# Designing a minibinder against HPr

This site on the phosphocarrier protein HPr from Clostridia poses a problem of mixed chemistry. Its helices expose leucines and methionines alongside arginines and a histidine, so a binder has to cover greasy surface while accommodating polar and charged groups.

Target sequence: MREYLYELNDPMGLHARPASLIFMEARKYCCSIEAHWESDKADCKSLLSLMGLGVTGGSVIRFKFDGEDEDAAITGIRAVLEKI

Starting binder, 75 residues: SRYERKLQRVREIAAKYGMNAERFAGWVASFIDDVNKEPDEATRLEESRAFVEGFKVGFKEEDIEELVDLIVNLN

In silico complex, binder last:
């Protein structure tokens, strides 16, 4: 299992387009990819789950990667997050 | 307004598939506001199609194309 901490600086939070970009990348991998914020979590391969997470700007999101291709997945997701 | 007519059409398509029309239109409205800041048309089209497909409701191809046109055609 791998983890990555990301600080979301977009004042609108994890709204439709950032969520869609994460979804587009996450669906490329076989491992599980979860976004955790406070006591809630979202499957990054579910666009509705990501948008429903309710992350506000300035929040730290913990991404968790667990599976055979987790090293590739964390690399790809980090690259997407740096563009947001 | 043209924007409101677009969202009304989005609601009609959502209803056709048994979706919550107001919730879907809200998500589409949020996406429209942001994706069209992207200057590259091919990127806007790719992202918009992935967004529509991400709802996993089995939209017919003609409805996907119409939804993408409603999202991206903003000049």

Every verdict on binding here comes from a prediction about the interface, and the structures too are computed rather than measured.

The binder meets HPr mainly through helix 2 (W27, F31, D34) and helix 3 (E46, E47, A50, F51, F55). Each variant is made from the running best, initially the starting design, and compared with it.

1. F55L replaces a helix 3 phenylalanine that rests against target L47, L48 and M51. Swapping in leucine is predicted to leave a weaker binder. L55 keeps only the contact with target L48, and its shape probably suits this patch less well.

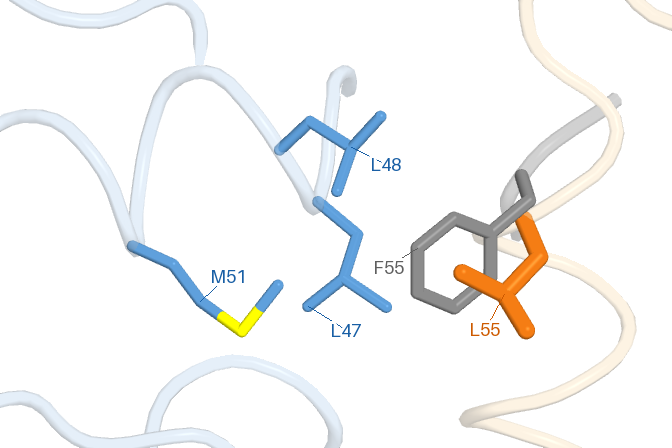
F55L beside target L47, L48 and M51, with the old side chain gray, the new one orange and target residues blue. Throughout, dashed lines are the polar contacts of just the one model drawn; some don't hold up in repeat predictions, and the text doesn't count them.

2. F31W enlarges the helix 2 ring that lies against target A16 and R17. This form is expected to grip HPr far less tightly. No reliable bound arrangement emerges, perhaps because the indole is too bulky for the space.

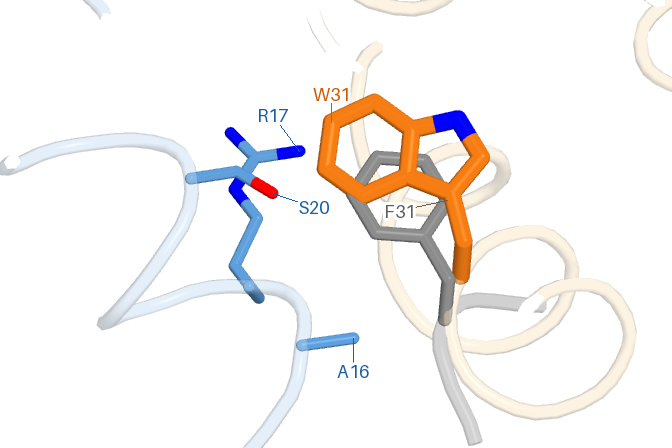
F31W with target A16, R17 and S20.

3. W27V/F31I/F51T removes three aromatics: W27 covers target L48 and M51, F31 meets target A16 and R17, and F51 contacts target A16, S20 and L47. Predicted binding trails the running best by a wide margin. The binder cannot be placed with confidence, plausibly because so much nonpolar surface is gone.

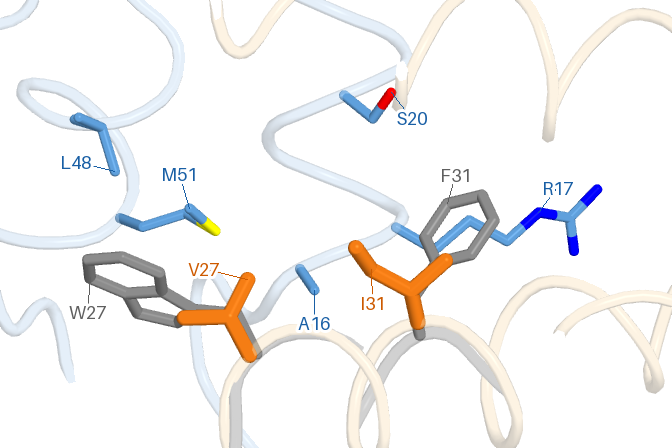
W27V and F31I laid onto the earlier design's pose, with target A16, R17, S20, L48 and M51.

4. W27L changes only the tryptophan over target L48 and M51. The substitution decreases computed affinity. Binder L27 retains target M51 but loses L48, suggesting that leucine cannot span both as the broad indole does.

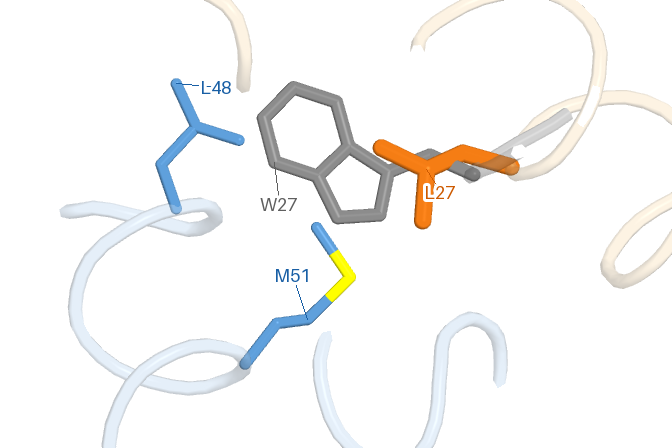
W27L with target L48 and M51.

5. F31D/D34Q/G54W alters the ring on target A16 and R17, the aspartate that hydrogen-bonds to target H15, and a helix 3 glycine grazing target F23 and L47. In silico, this looks like a large downgrade. No dependable pose results. Charge at a packing position and bulk at a close approach could both contribute.

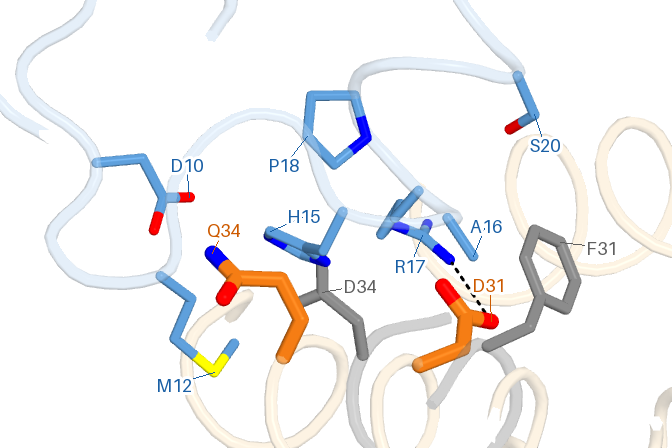
D34Q and F31D with target D10, M12, H15, A16, R17, P18 and S20.

6. A50G removes a helix 3 methyl group that sits against target M24. The swap is predicted to make a stronger binder, which becomes the running best. G50 only brushes target S20, F23, M24 and R27, and binder E46 loses its packing against M24. The contacts offer no obvious explanation, though glycine may let the helices settle together more comfortably.

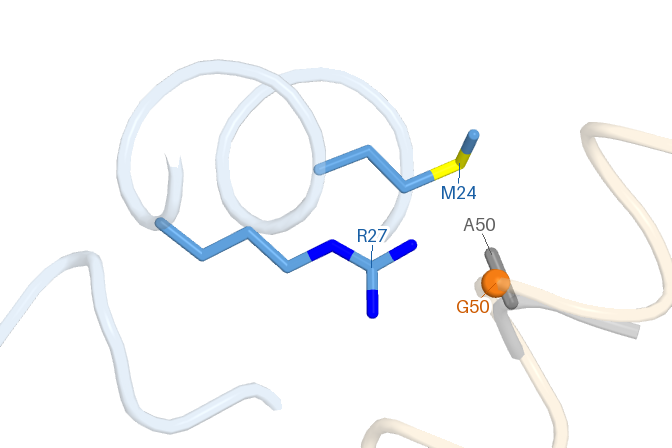
A50G with target M24 and R27.

7. F31I/E46N/G54A changes the ring on target A16 and R17, a glutamate now just skimming target M24, and the glycine near target F23 and L47. The modelled grip is much looser. There is no trustworthy complex to inspect, but losing the ring or crowding position 54 could be responsible.

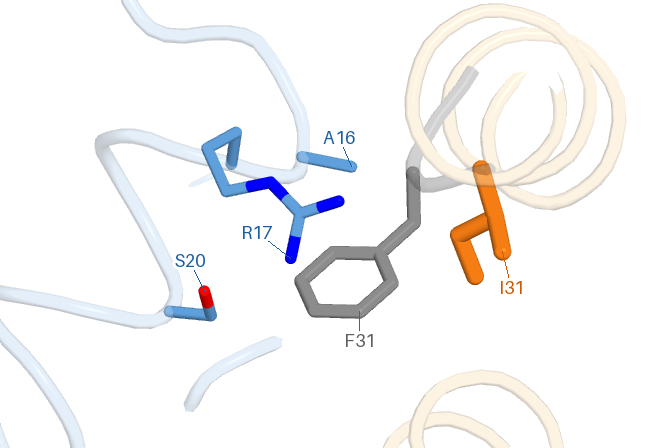
F31I with target A16, R17 and S20.

8. D34A/E47D/E53M alters three carboxylates. D34 hydrogen-bonds to target H15 and has a backbone hydrogen bond with R17, E47 pairs with target R17 and touches L21, and E53 pairs with target R27. Computed binding falls far behind the running best. The pose becomes uncertain, probably because removing two acids and shortening another spoils the match to these polar and basic groups.

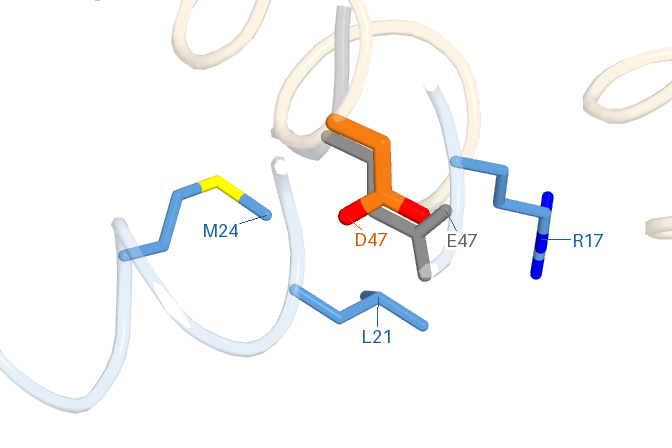
E47D with target R17, L21 and M24.

9. V35I/E47D/F55Y changes a helix 2 valine at the edge of target R17, the glutamate on target R17 and L21, and the ring on target L47, L48 and M51. Together they sharply decrease predicted affinity. I35 now leans on target R17, D47 keeps its salt bridge but trades target L21 for M24, and Y55 loses target L47. Binder W27 moves from target L48 to A16, and binder E38 gains a bridge to R17 while E53 loses its bridge to target R27. The cost seems distributed, and no single substitution can be blamed.

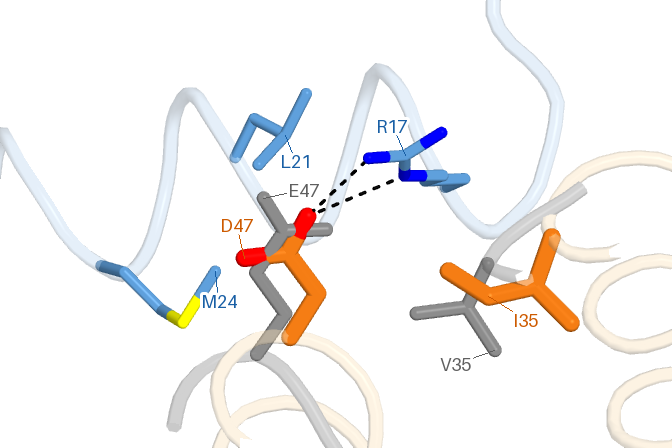
E47D and V35I with target R17, L21 and M24.

10. F31Y adds a hydroxyl to the ring against target A16 and R17. By computation it is a downgrade. Y31 touches the same residues, so the contacts do not explain it, although partly burying a hydroxyl may carry a cost.

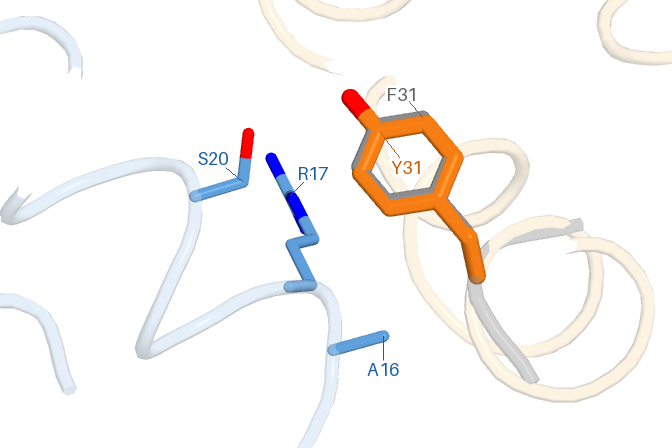
F31Y with target A16, R17 and S20.

11. W27K/S30Q/K56I replaces the indole on target L48 and M51, a helix 2 serine grazing target H15 and A16, and a loop lysine hydrogen-bonded to the backbone of target K45. These swaps are expected to leave a far weaker binder. No convincing pose is found, and a charged lysine facing the hydrophobic patch is a likely contributor.

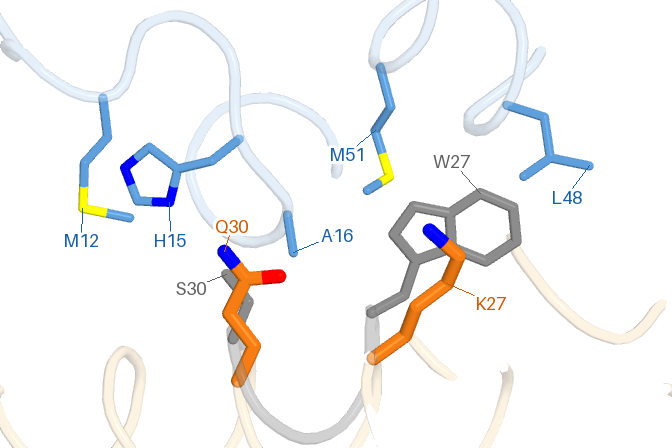
W27K and S30Q with target M12, H15, A16, L48 and M51.

12. D33A/F55I/E65R changes the phenylalanine on target L47, L48 and M51, plus acids on helices 2 and 4 that make no persistent target contact. This form is predicted to grip more tightly, and all three substitutions carry forward. I55 itself packs only against target L48, but binder M19 now reaches L48 too, binder F51 adds target M51, and binder E38 pairs with target R17. Binder K56 loses its hydrogen bond. Repacking around isoleucine may help, as may the altered charge, but their effects cannot be separated.

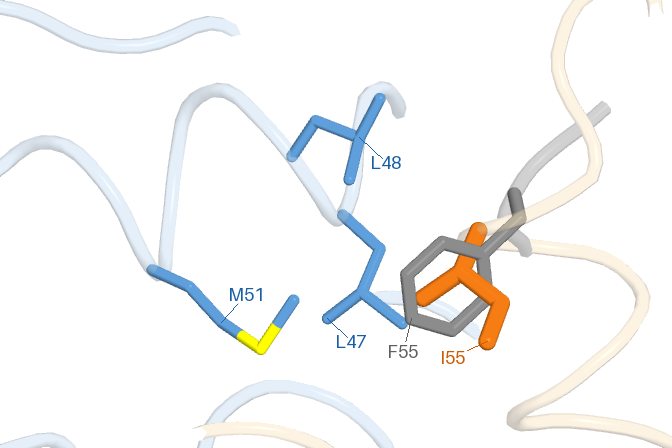
F55I with target L47, L48 and M51.

13. W27Y replaces the indole, which now covers target L48, M51 and G52. Modelled binding trails the running best. Y27 keeps L48 and M51 but not G52. Binder I55 shifts from target L48 to L47, and binder M19 and F51 lose their new contacts. The smaller ring apparently supports this cluster less well.

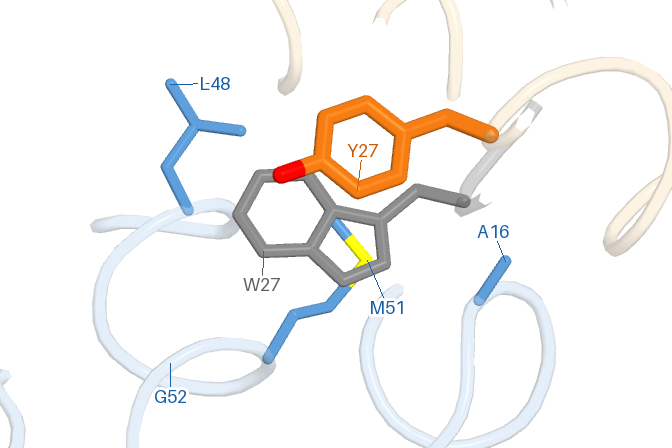
W27Y with target A16, L48, M51 and G52.

14. K6Y/W27L/S30Q changes a helix 1 lysine with no lasting target contact, the indole on target L48, M51 and G52, and the serine near target H15 and A16. Predicted affinity drops steeply. Q30 hydrogen-bonds to the backbone of target A16, but L27 holds only target M51, and binder D34 loses its backbone bond with target R17. The new polar contact seems unable to compensate for the missing indole.

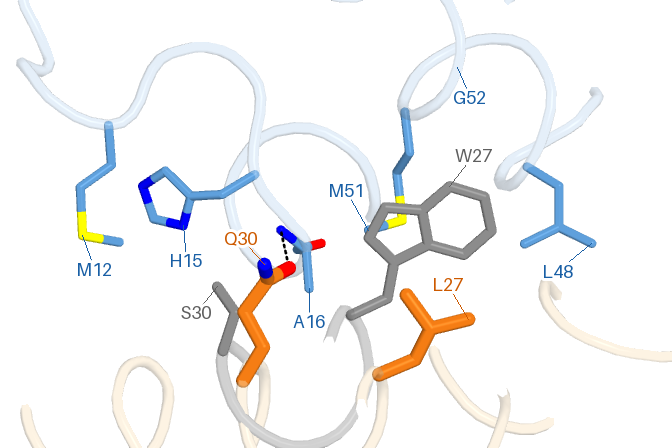
W27L and S30Q with target M12, H15, A16, L48, M51 and G52.

15. G54V puts a branched side chain where glycine lightly touches target F23, L47 and L48. In silico, it looks like a severe downgrade. The binder has no reliable placement, suggesting that helix 3 passes too close to HPr here to admit valine.

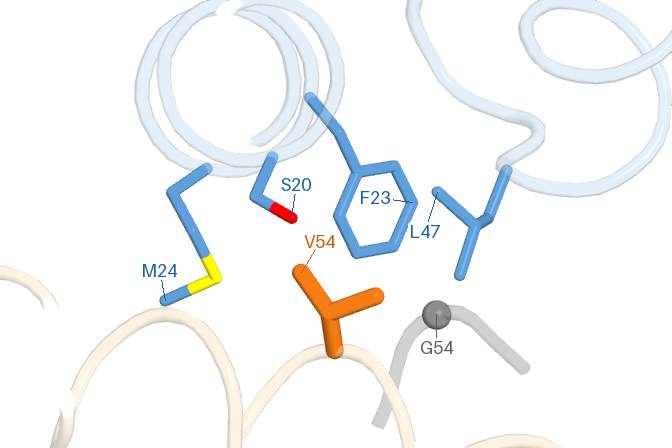
G54V with target S20, F23, M24 and L47.

16. I55L moves the branch point of the side chain resting on target L48. The swap is predicted to weaken the binder. L55 contacts target L47 instead, binder M19 and V57 lose target L48, and binder F51 loses target M51. Since the two residues are isomers, shape is the likely cause.

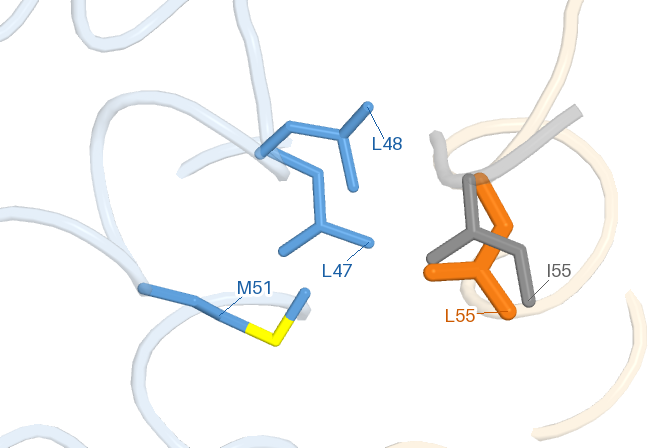
I55L with target L47, L48 and M51.

17. G50I adds bulk where glycine skims target S20, F23 and M24. This form is expected to grip far less tightly. I50 does pack against F23 and M24, but the pose shifts. The binder loses M19's contact with target L48, D34's backbone bond with target R17, and E53's bridge to target R27. Isoleucine probably acts as a wedge, consistent with glycine outranking alanine here.

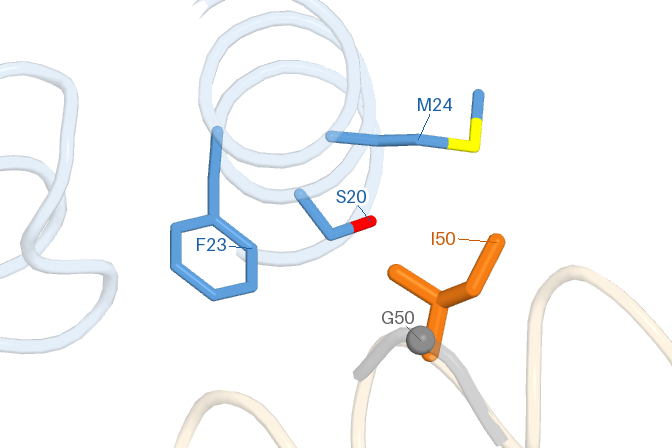
G50I with target S20, F23 and M24.

18. W27N puts a small amide in place of the indole on target L48, M51 and G52. Predicted binding lags far behind the running best. N27 hydrogen-bonds to the backbone of target A16 and touches A16 and M51, while binder R23 and F24 pick up contacts around the vacated patch. However, binder I55 and V57 lose target L48, and D34 loses its backbone bond with target R17. The rearrangement appears a poor substitute for one large nonpolar face.

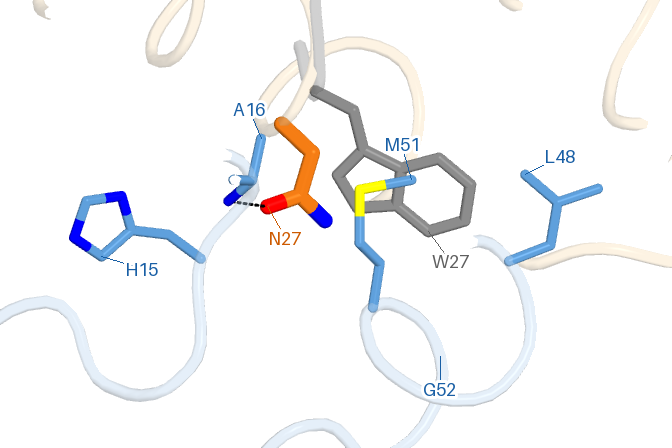
W27N with target H15, A16, L48, M51 and G52.

19. K56A trims the loop lysine, which by now has no stable target contact. The change increases computed affinity and is kept. A56 makes no stable contact either. Binder I55 gains target L47, while binder M19 and V57 lose target L48 and F51 loses target M51. These contacts do not account for the gain, which may reflect loop conformation or charge.

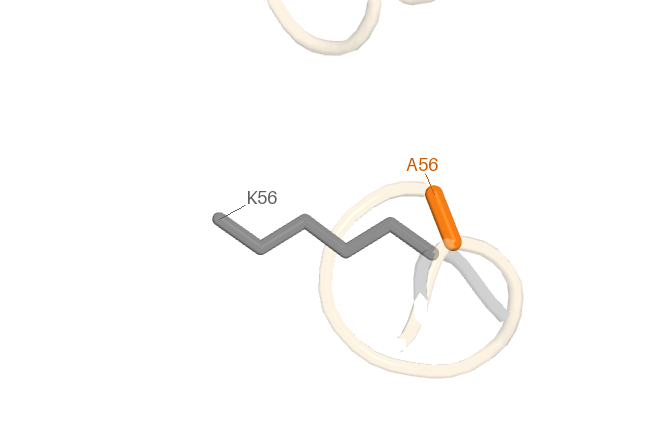
K56A, with no target residue close enough to be drawn.

The best design overall carries D33A/A50G/F55I/K56A/E65R. It is predicted to bind far better than the start, and its interface is modelled with confidence.

Final sequence: SRYERKLQRVREIAAKYGMNAERFAGWVASFIADVNKEPDEATRLEESRGFVEGIAVGFKEEDIRELVDLIVNLN

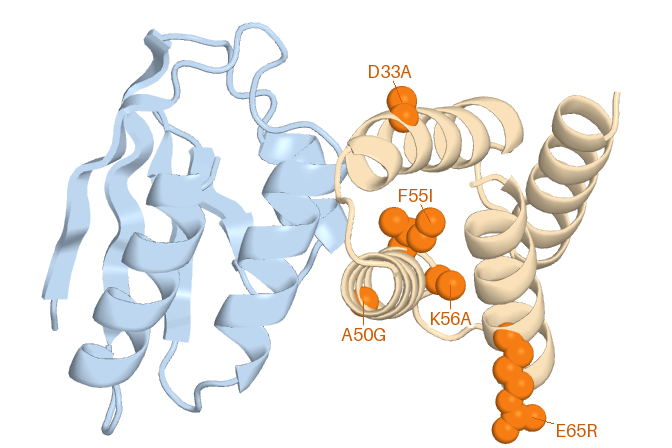
The final complex, with HPr pale blue, the binder pale orange and side chains that differ from the start as orange spheres.

The predictions favor a binder that covers HPr's nonpolar surface with closely fitted side chains. Binder position 27 wants tryptophan over target L48 and M51, where leucine, tyrosine and asparagine all fall short. Position 31 wants phenylalanine against target A16 and R17, in preference to either larger aromatic. At position 55, isoleucine covers target L47 and L48 in the best design, and leucine is disfavored. Binder F51 lies on target A16, S20 and L47, though it is never varied alone.

Around that core, the favored design keeps binder D34 on target H15 and R17, E47 on target R17, and E53 on target R27, although the evidence for these acids comes only from combined substitutions. Alanine is preferred to lysine at loop position 56, and glycine is favored at positions 50 and 54, where helix 3 seems to need a close approach. The predictions argue against adding bulk at those glycines or trading the tryptophan's broad face for a hydrogen bond, even when the replacement makes new contacts of its own.